# Side-chain changes in a minibinder directed at ribosome-binding factor A

The target was ribosome-binding factor A from Pseudomonadota: MRGVDRTRRVGELIRRELASIIARVLTDRALGFISITAVLMSRDLQRARIFVTCLAAQKEHNAVVSQLNEQAAELRRALGSSLNLRRTPELTFEYDASIARGARLSRIIDELELDTREEEDGA

The starting design was an 89-residue minibinder: MSLYEEFLEIFRKSKSFEEALKALYSIRYKYADQFIANGFSEEAWEEFKRFAREGIKKIGKRYGIEEQTAENFAEDYIALVKAYVEKAQ

Modelled complex:
């Protein structure tokens, strides 16, 4: 087992550098704004799960993620060159729905507070 | 700067963090074009980065987004604008 701190540190380096690489390499406007919300490293540091969200995409979220995975080898190569890694992890992209889930939960809570909206008939 | 006013308008009108970021995305080229047209300066670039970081974090806090998450979005937006500026040079 390798230290959790190392996997976390490597994941943070990958997040920052890969976001910059994506912005430079993937300029297709149909993909919209792609942001990396998390990077989870395998314990042996050979694989990285890259969680993304996309905004204003002209494609379905699944299609955006599929295109990222189709280009994973190119992105991995750029990442390795930029970070001077001895072994660059294999990249797998997954969609992160947590932002939409959070907003959805907040809206449900607001709807449950219906009795605070009325005049003096409350009780 | 004049782009500051557009950012404030997005902040005022948006009903969610996602909506605010989509609106910021729609004007991304205005920031890049302004740097291209007026000549790039490090001072102006640092000001833009500070503005983006502070604004996106403020919008995130308003809508209950974790601070680190909002910071990640801000850095990724900055990287996007930088990529457009570098492509034009």
């Amino acid at each position: 087992m390798r230290g959790v701190d190392r996997t976390r540190r490597v994941g943070e380096l990958i997040r920052r550098e890969l976001a910059s690489i994506i912005a430079r390499v993937l300029t297709d406007r149909a993909l919209g704004f792609i942001s990396i919300t998390a990077v989870l490293m395998s314990r042996d540091l050979q694989r990285a799960r890259i969680f993304v969200t996309c905004l204003a995409a002209q494609k379905e979220h699944n299609a955006v993620v599929s295109q990222l995975n189709e280009q994973a080898a190119e992105l991995r190569r750029a990442l390795g060159s930029s970070l001077n890694l001895r072994r660059t992890p294999e990249l797998t992209f997954e969609y992160d729905a947590s932002i939409a889930r959070g907003a959805r939960l907040s809206r449900i809570i607001d709807e449950l507070e219906l009795d605070t909206r009325e005049e003096e008939d409350g009780a | 700067m004049s782009l500051y006013e557009e950012f404030l308008e997005i902040f005022r009108k948006s009903k969610s963090f996602e909506e605010a970021l989509k609106a910021l995305y729609s004007i991304r080229y205005k920031y890049a074009d302004q740097f291209i047209a007026n000549g790039f300066s490090e001072e102006a670039w640092e000001e833009f980065k500070r503005f983006a970081r502070e604004g996106i974090k403020k919008i995130g806090k308003r809508y209950g987004i974790e601070e680190q998450t909002a910071e990640n979005f801000a850095e990724d937006y900055i990287a996007l604008v930088k990529a457009y500026v570098e492509k034009a040079q």

Two binder helices formed the modelled interface. Helix 2 lay against target Gly32, Phe33, Leu55 and Ala56. Helix 4 crossed the target strands at Phe33, Ser35, Ile36, Thr37 and Thr53, and reached the target helices at Arg15, Ala23, Arg24 and Ile99.

All structures and binding outcomes described here were computed, and none was tested experimentally. Each trial altered the best design so far, called the working design, and was judged against it.

## The Phe33 surface and Arg15 of the target

Trial 1 combined Y25F and T69V. Binder Tyr25 had rested on target Gly32, Phe33 and Ala56, while Thr69 had grazed target Ile99. Once these changes were introduced, the design became a weaker predicted binder, and they were dropped. Phe25 kept the same partners and Val69 settled against target Ile99, but binder Phe73 lost contact with target Thr37. Either missing hydroxyl could have mattered.

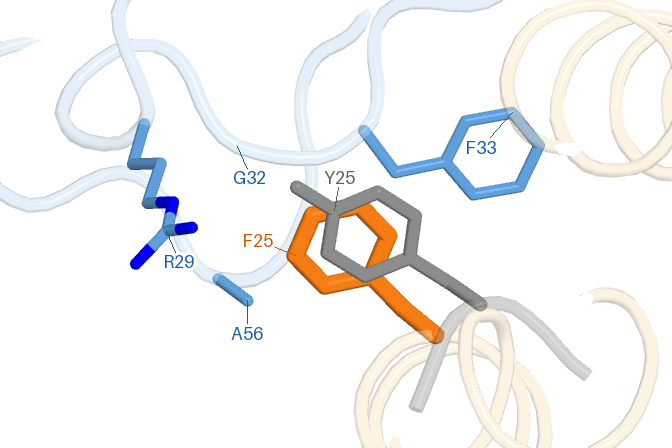
Y25F beside target Gly32, Phe33 and Ala56, with the old side chain gray, the new one orange and target residues blue. Each close-up shows one of several predicted models, with close polar atoms joined by dashes; the discussion ignores those that don't recur across predictions.

Trial 2 made R28N, N72W and Y77M. Binder Arg28 had sat near the similarly charged target Arg29, Asn72 had hydrogen-bonded to target Arg15, and Tyr77 had touched target Phe33. The prediction was far worse. Asn28 had no stable partner, Met77 still met target Phe33, and Trp72 lay against target Arg15 without the hydrogen bond. That loss, along with a lost contact between binder Lys22 and target Leu55, may have outweighed any relief of repulsion.

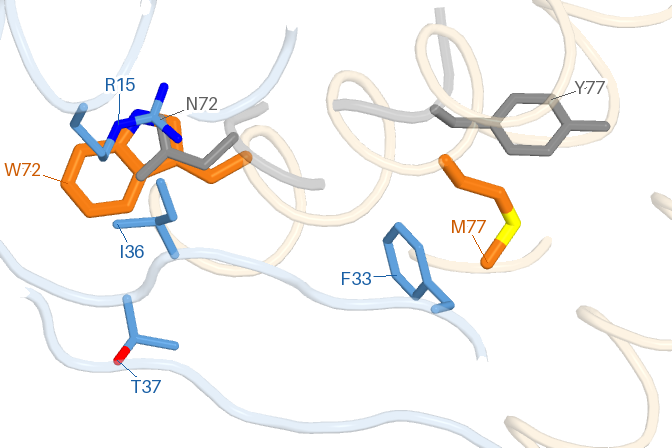
N72W and Y77M with target Arg15, Phe33, Ile36 and Thr37.

Trial 3 introduced R28L, F73Y and L80F. Binder Arg28 had neighboured target Arg29, Phe73 had contacted target Phe33, Ser35, Thr37, Thr53 and Ile99, and Leu80 had brushed target Ala23 and Phe33. Predicted target engagement was greatly reduced. Leu28 made no lasting contact, Phe80 met target Phe33, and Tyr73 retained only target Phe33 and Ser35, suggesting that its added hydroxyl fitted poorly.

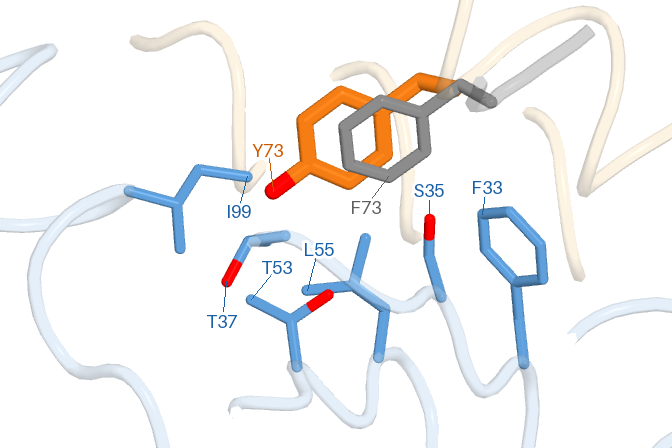
F73Y among target Phe33, Ser35, Thr37, Thr53 and Ile99.

## Target Leu55 and the surface under both helices

Trial 4 comprised E18I, K22Y and N72Y. Binder Glu18 and Lys22 had leaned on target Leu55, and Asn72 on target Arg15. In predicted binding, the variant was severely impaired. It could not be placed reliably on the target, so its contacts offered no explanation.

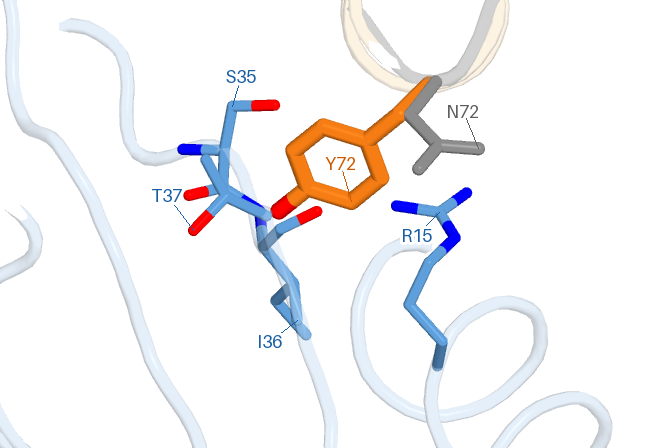
N72Y, overlaid on the earlier pose, near target Arg15 and Thr37.

Trial 5 made E18V, K22A and N72D at those same positions, plus I65V in a binder loop that had skimmed target Ile99. The computed effect on binding was strongly unfavorable, and no dependable complex emerged. An aspartate might seem a natural partner for target Arg15, but it did not rescue this combination, which may also have uncovered target Leu55.

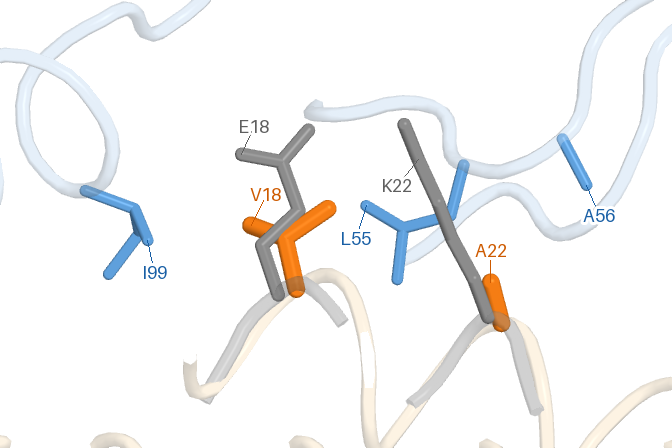
E18V and K22A, overlaid on the earlier pose, near target Leu55 and Ala56.

Trial 6 joined Y25L, F73N and A83Y. The binder rings at 25 and 73 had shared target Phe33, and Ala83 had faced target Ala23 and Arg24. With these changes, the design became a much weaker predicted binder. Its placement was uncertain, plausibly in part because polar asparagine had replaced a central nonpolar side chain.

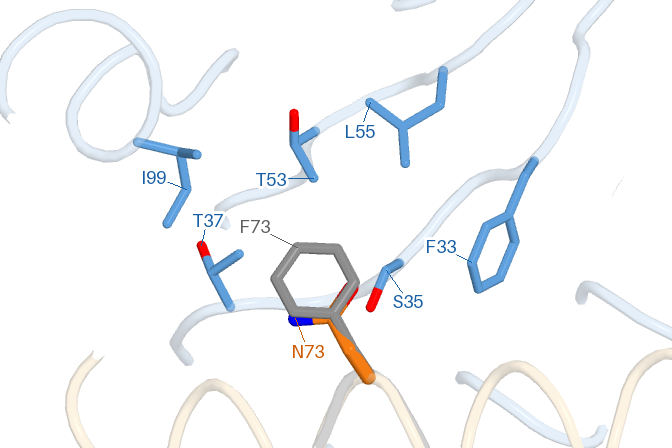
F73N, overlaid on the earlier pose, among target Phe33, Thr37 and Thr53.

Trial 7 brought together L21V, Y25F, Y77E and K87R. Binder Leu21 had touched target Leu55, both tyrosines had met target Phe33, and Lys87 had just reached target Arg24 and Thr27. The variant was predicted to be far worse, with no trustworthy binding mode. A shorter side chain at target Leu55 and a charge beside target Phe33 may both have spoiled nonpolar packing.

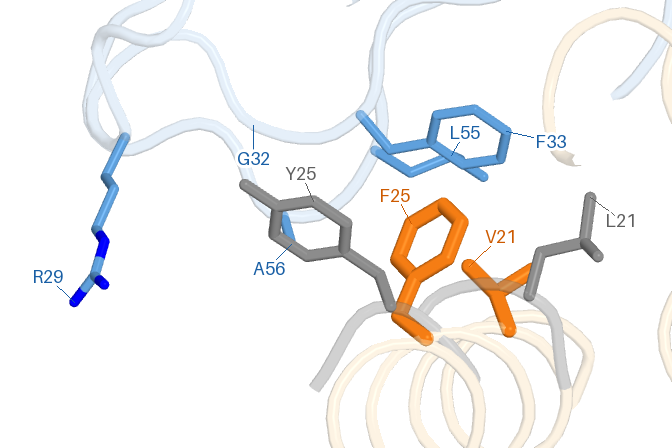
Y25F and L21V, overlaid on the earlier pose, with target Phe33 and Leu55.

Trial 8 paired A79Y with A83Y. Binder Ala79 had lightly touched target Ser20 and Ala23, and Ala83 had sat against target Ala23 and Arg24. Modelled engagement fell sharply relative to the working design. No reliable structure resulted, but two aromatic rings were probably too bulky so close to the target helix.

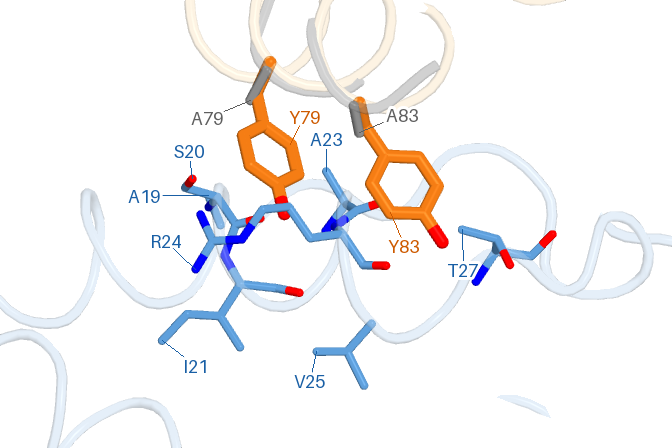
A79Y and A83Y, overlaid on the earlier pose, along target Ser20, Ala23 and Arg24.

Trial 9 made N72D and F73L, where the binder had hydrogen-bonded to target Arg15 and covered the target strands. Predicted binding was heavily impaired, and the geometry was left unresolved. One possibility is that Asp72 was repelled by binder Asp76, which lay a helical turn away and already paired with target Arg15.

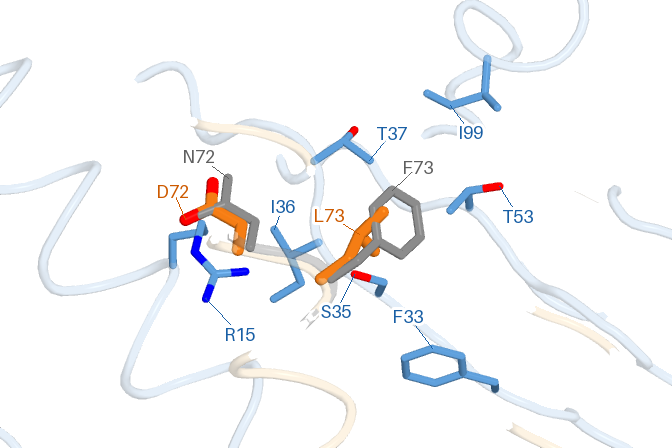
F73L and N72D, overlaid on the earlier pose, with target Arg15, Phe33 and Thr37.

Trial 10 combined E18M and Y25H. Binder Glu18 had contacted target Leu55, and Tyr25 target Gly32, Phe33 and Ala56. The expected effect on binding was very unfavorable, and no credible arrangement was found. The smaller, more polar histidine may have covered this patch poorly, although E18M could also have been responsible.

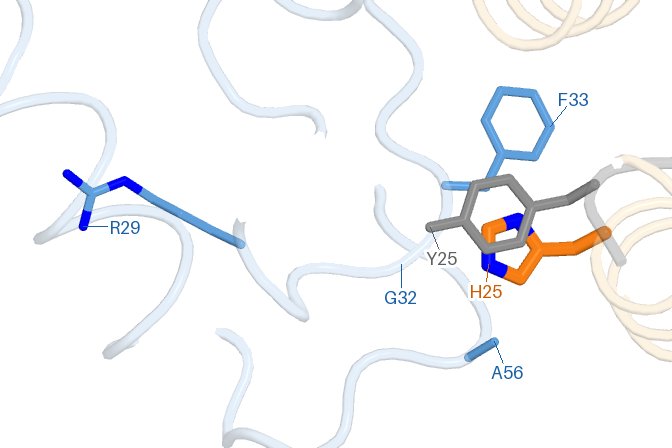
Y25H beside target Gly32, Phe33 and Ala56.

Trial 11, still made from the starting sequence, introduced L3V, L21M and Y29Q. Binder Leu21 had touched target Leu55, whereas Leu3 and Tyr29 had no consistent target partner. With these in place, the design became a tighter predicted binder, and all three were carried forward. Met21 reached both target Phe33 and Leu55, while Val3 and Gln29 stayed out of contact. Elsewhere, binder Arg28 was no longer near target Arg29, and binder Tyr77 left target Phe33. Bridging by the flexible methionine was a plausible cause, though it was not tested alone.

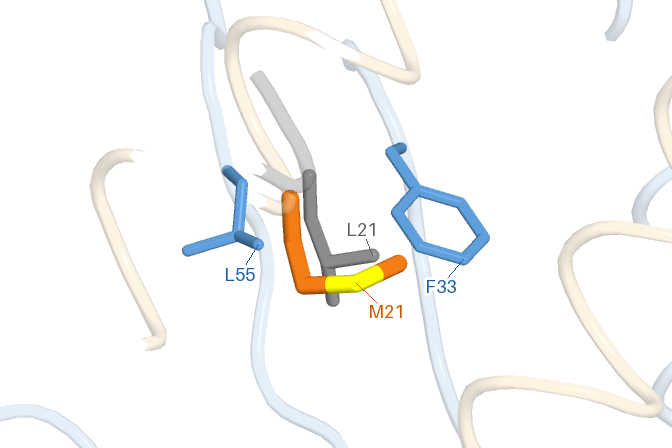
L21M with target Phe33 and Leu55.

## The target strands and the helix bearing Ala23

Trial 12 made F51I, I65V, N72A and F73I. Binder Phe51 had lain outside the interface, Ile65 against target Ile99, Asn72 hydrogen-bonded to target Arg15, and Phe73 on target Phe33, Ser35, Thr53 and Ile99. The computed result was far worse, and the changes were discarded. Ile51 remained out of contact, Val65 kept its partner, and Ile73 met target Phe33 and Thr37. Ala72 touched target Arg15 without a hydrogen bond, so trimming this side chain may have contributed.

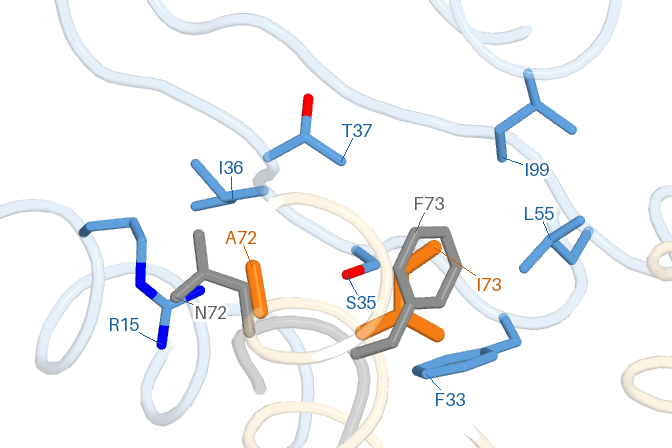
F73I and N72A with target Arg15, Phe33 and Thr37.

Trial 13 repeated F51I and F73I, now with A79L and A83V. Binder Ala79 had only skirted target Ser20 and Ala23, and Ala83 had met target Ala23 and Arg24. Predicted engagement improved, and this variant became the working design. Leu79 covered target Ala19, Ser20 and Ala23, Val83 kept the alanine's partners, and Ile73 contacted target Phe33, Thr37 and Thr53. Binder Glu86 gained a salt bridge to target Arg24 and Tyr77 returned to target Phe33, although Asn72 lost its hydrogen bond to target Arg15.

Moderate aliphatic side chains probably filled space along the target helix that could not hold two tyrosines. The result also showed that neither the ring at binder position 73 nor that particular hydrogen bond was indispensable in the models.

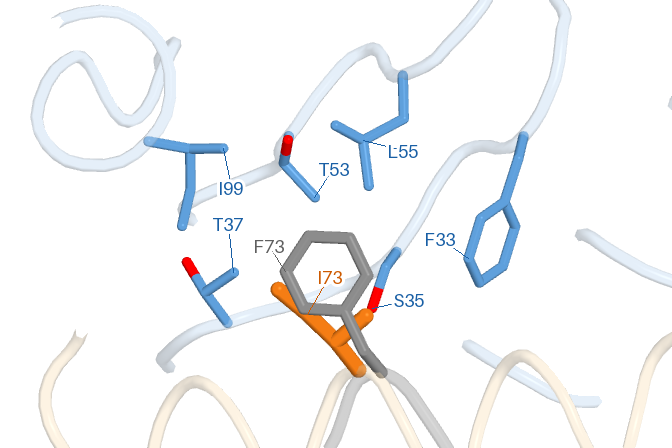
F73I among target Phe33, Thr37 and Thr53.

## Binder helix 4 and the interface rim

Trial 14 comprised R28F, Y63F and L80N. Binder Arg28 had again been close to target Arg29, Tyr63 had lacked a regular partner, and Leu80 had grazed target Phe33. Predicted binding was essentially unchanged, so the working design was retained. Phe28 made no stable contact, Phe63 met target Ser106 through packing and a backbone hydrogen bond, and Asn80 lay on target Phe33. These added contacts were either worth little or offset by other costs.

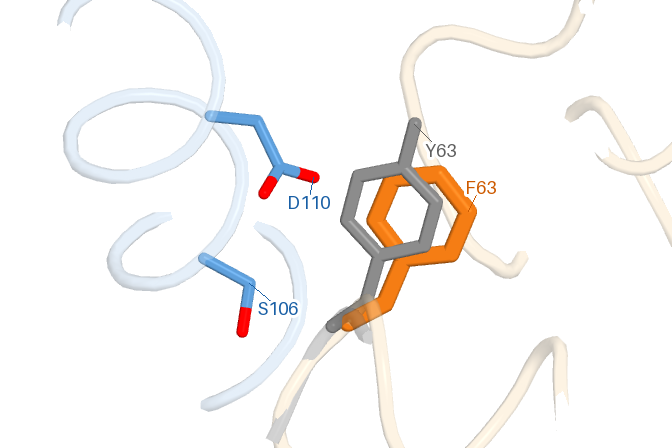
Y63F near target Ser106 and Asp110, with the old binder overlaid on the new pose.

Trial 15 introduced S16L, L79S and V83D. Binder Ser16 had touched target Ala103, while Leu79 and Val83 had together covered target Ala19, Ser20, Ala23 and Arg24. The modelled effect on binding was strongly unfavorable, with no well-defined complex. The polar replacements probably gave up packing on the target alanines, despite a possible attraction between binder Asp83 and target Arg24.

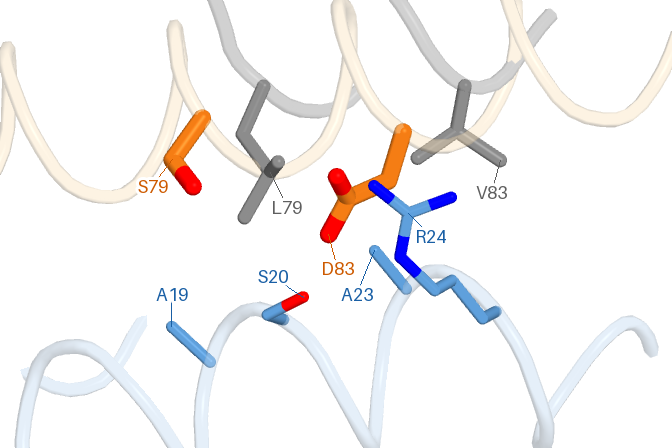
L79S and V83D, overlaid on the earlier pose, along target Ala19, Ser20, Ala23 and Arg24.

Trial 16 combined S16L, again opposite target Ala103, with D76F and K87Y. Binder Asp76 had formed a salt bridge with target Arg15 and hydrogen bonds to target Ser35 and the Ile36 backbone. Binder Lys87 had hydrogen-bonded to the backbone of target Arg24. After these changes, the design became a far weaker predicted binder and could not be positioned with confidence. Phenylalanine can reproduce none of the aspartate's polar interactions, making D76F the likeliest cause.

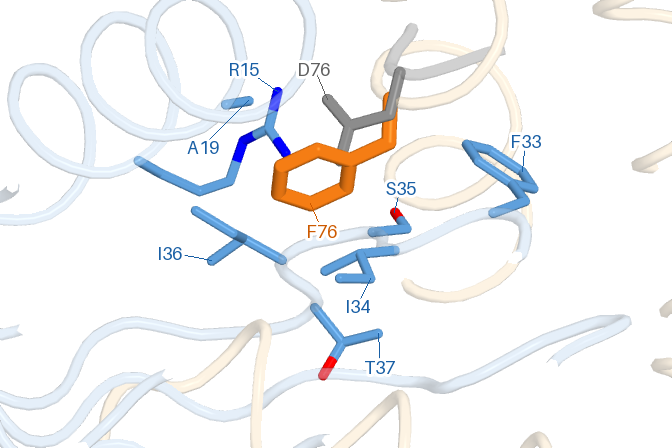
D76F, overlaid on the earlier pose, with target Arg15, Ser35 and Ile36.

Trial 17 paired R28F with T69A. Binder Arg28 had been near target Arg29, and Thr69 had rested on target Thr37. The prediction was better, and both changes were kept. Ala69 still touched target Thr37, while Phe28 removed the like-charge pairing without gaining a partner. Because R28F had brought no net gain in trial 14, a closer fit of the small alanine may have helped, but the contacts did not settle this.

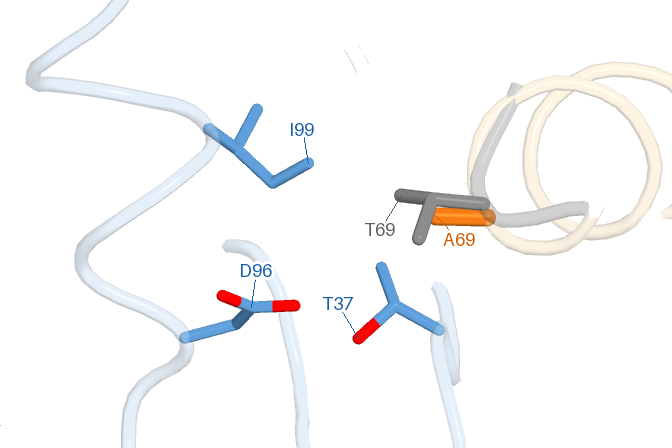
T69A with target Thr37, Asp96 and Ile99.

## The interface as a whole

The best design came from trial 17 and carried L3V, L21M, R28F, Y29Q, F51I, T69A, F73I, A79L and A83V. Its interface was confidently modelled, and its predicted binding was far better than at the start.

Its sequence was: MSVYEEFLEIFRKSKSFEEAMKALYSIFQKYADQFIANGFSEEAWEEFKRIAREGIKKIGKRYGIEEQAAENIAEDYILLVKVYVEKAQ

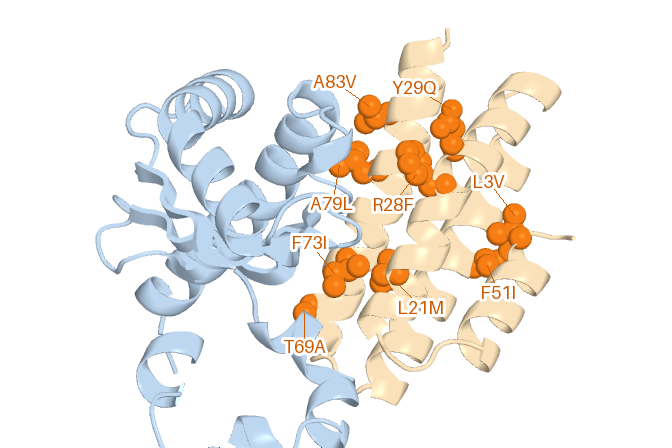
The final complex, with the target pale blue, the binder pale orange and side chains that differ from the start as orange spheres.

The predictions favored a polar core flanked by nonpolar packing. At the core, binder Asp76 engaged target Arg15, Ser35 and the Ile36 backbone, and binder Asn72 hydrogen-bonded to target Arg15 and the Thr37 backbone. On one flank, binder Met21, Tyr25, Tyr77 and Leu80 surrounded target Phe33, with Met21 and Glu18 also on target Leu55. Alanine at binder position 69 and isoleucine at 73 suited target Thr37. On the other flank, the target helix was best matched by medium-sized aliphatic residues at binder positions 79 and 83, with Glu86 pairing with target Arg24.

The predictions disfavored variants that replaced binder Tyr25, Asn72 or Asp76, added polar groups at 73 or a charge at 77, or put tyrosines or small polar residues at 79 and 83. Since every trial changed several residues, each of these preferences remained an inference from combinations.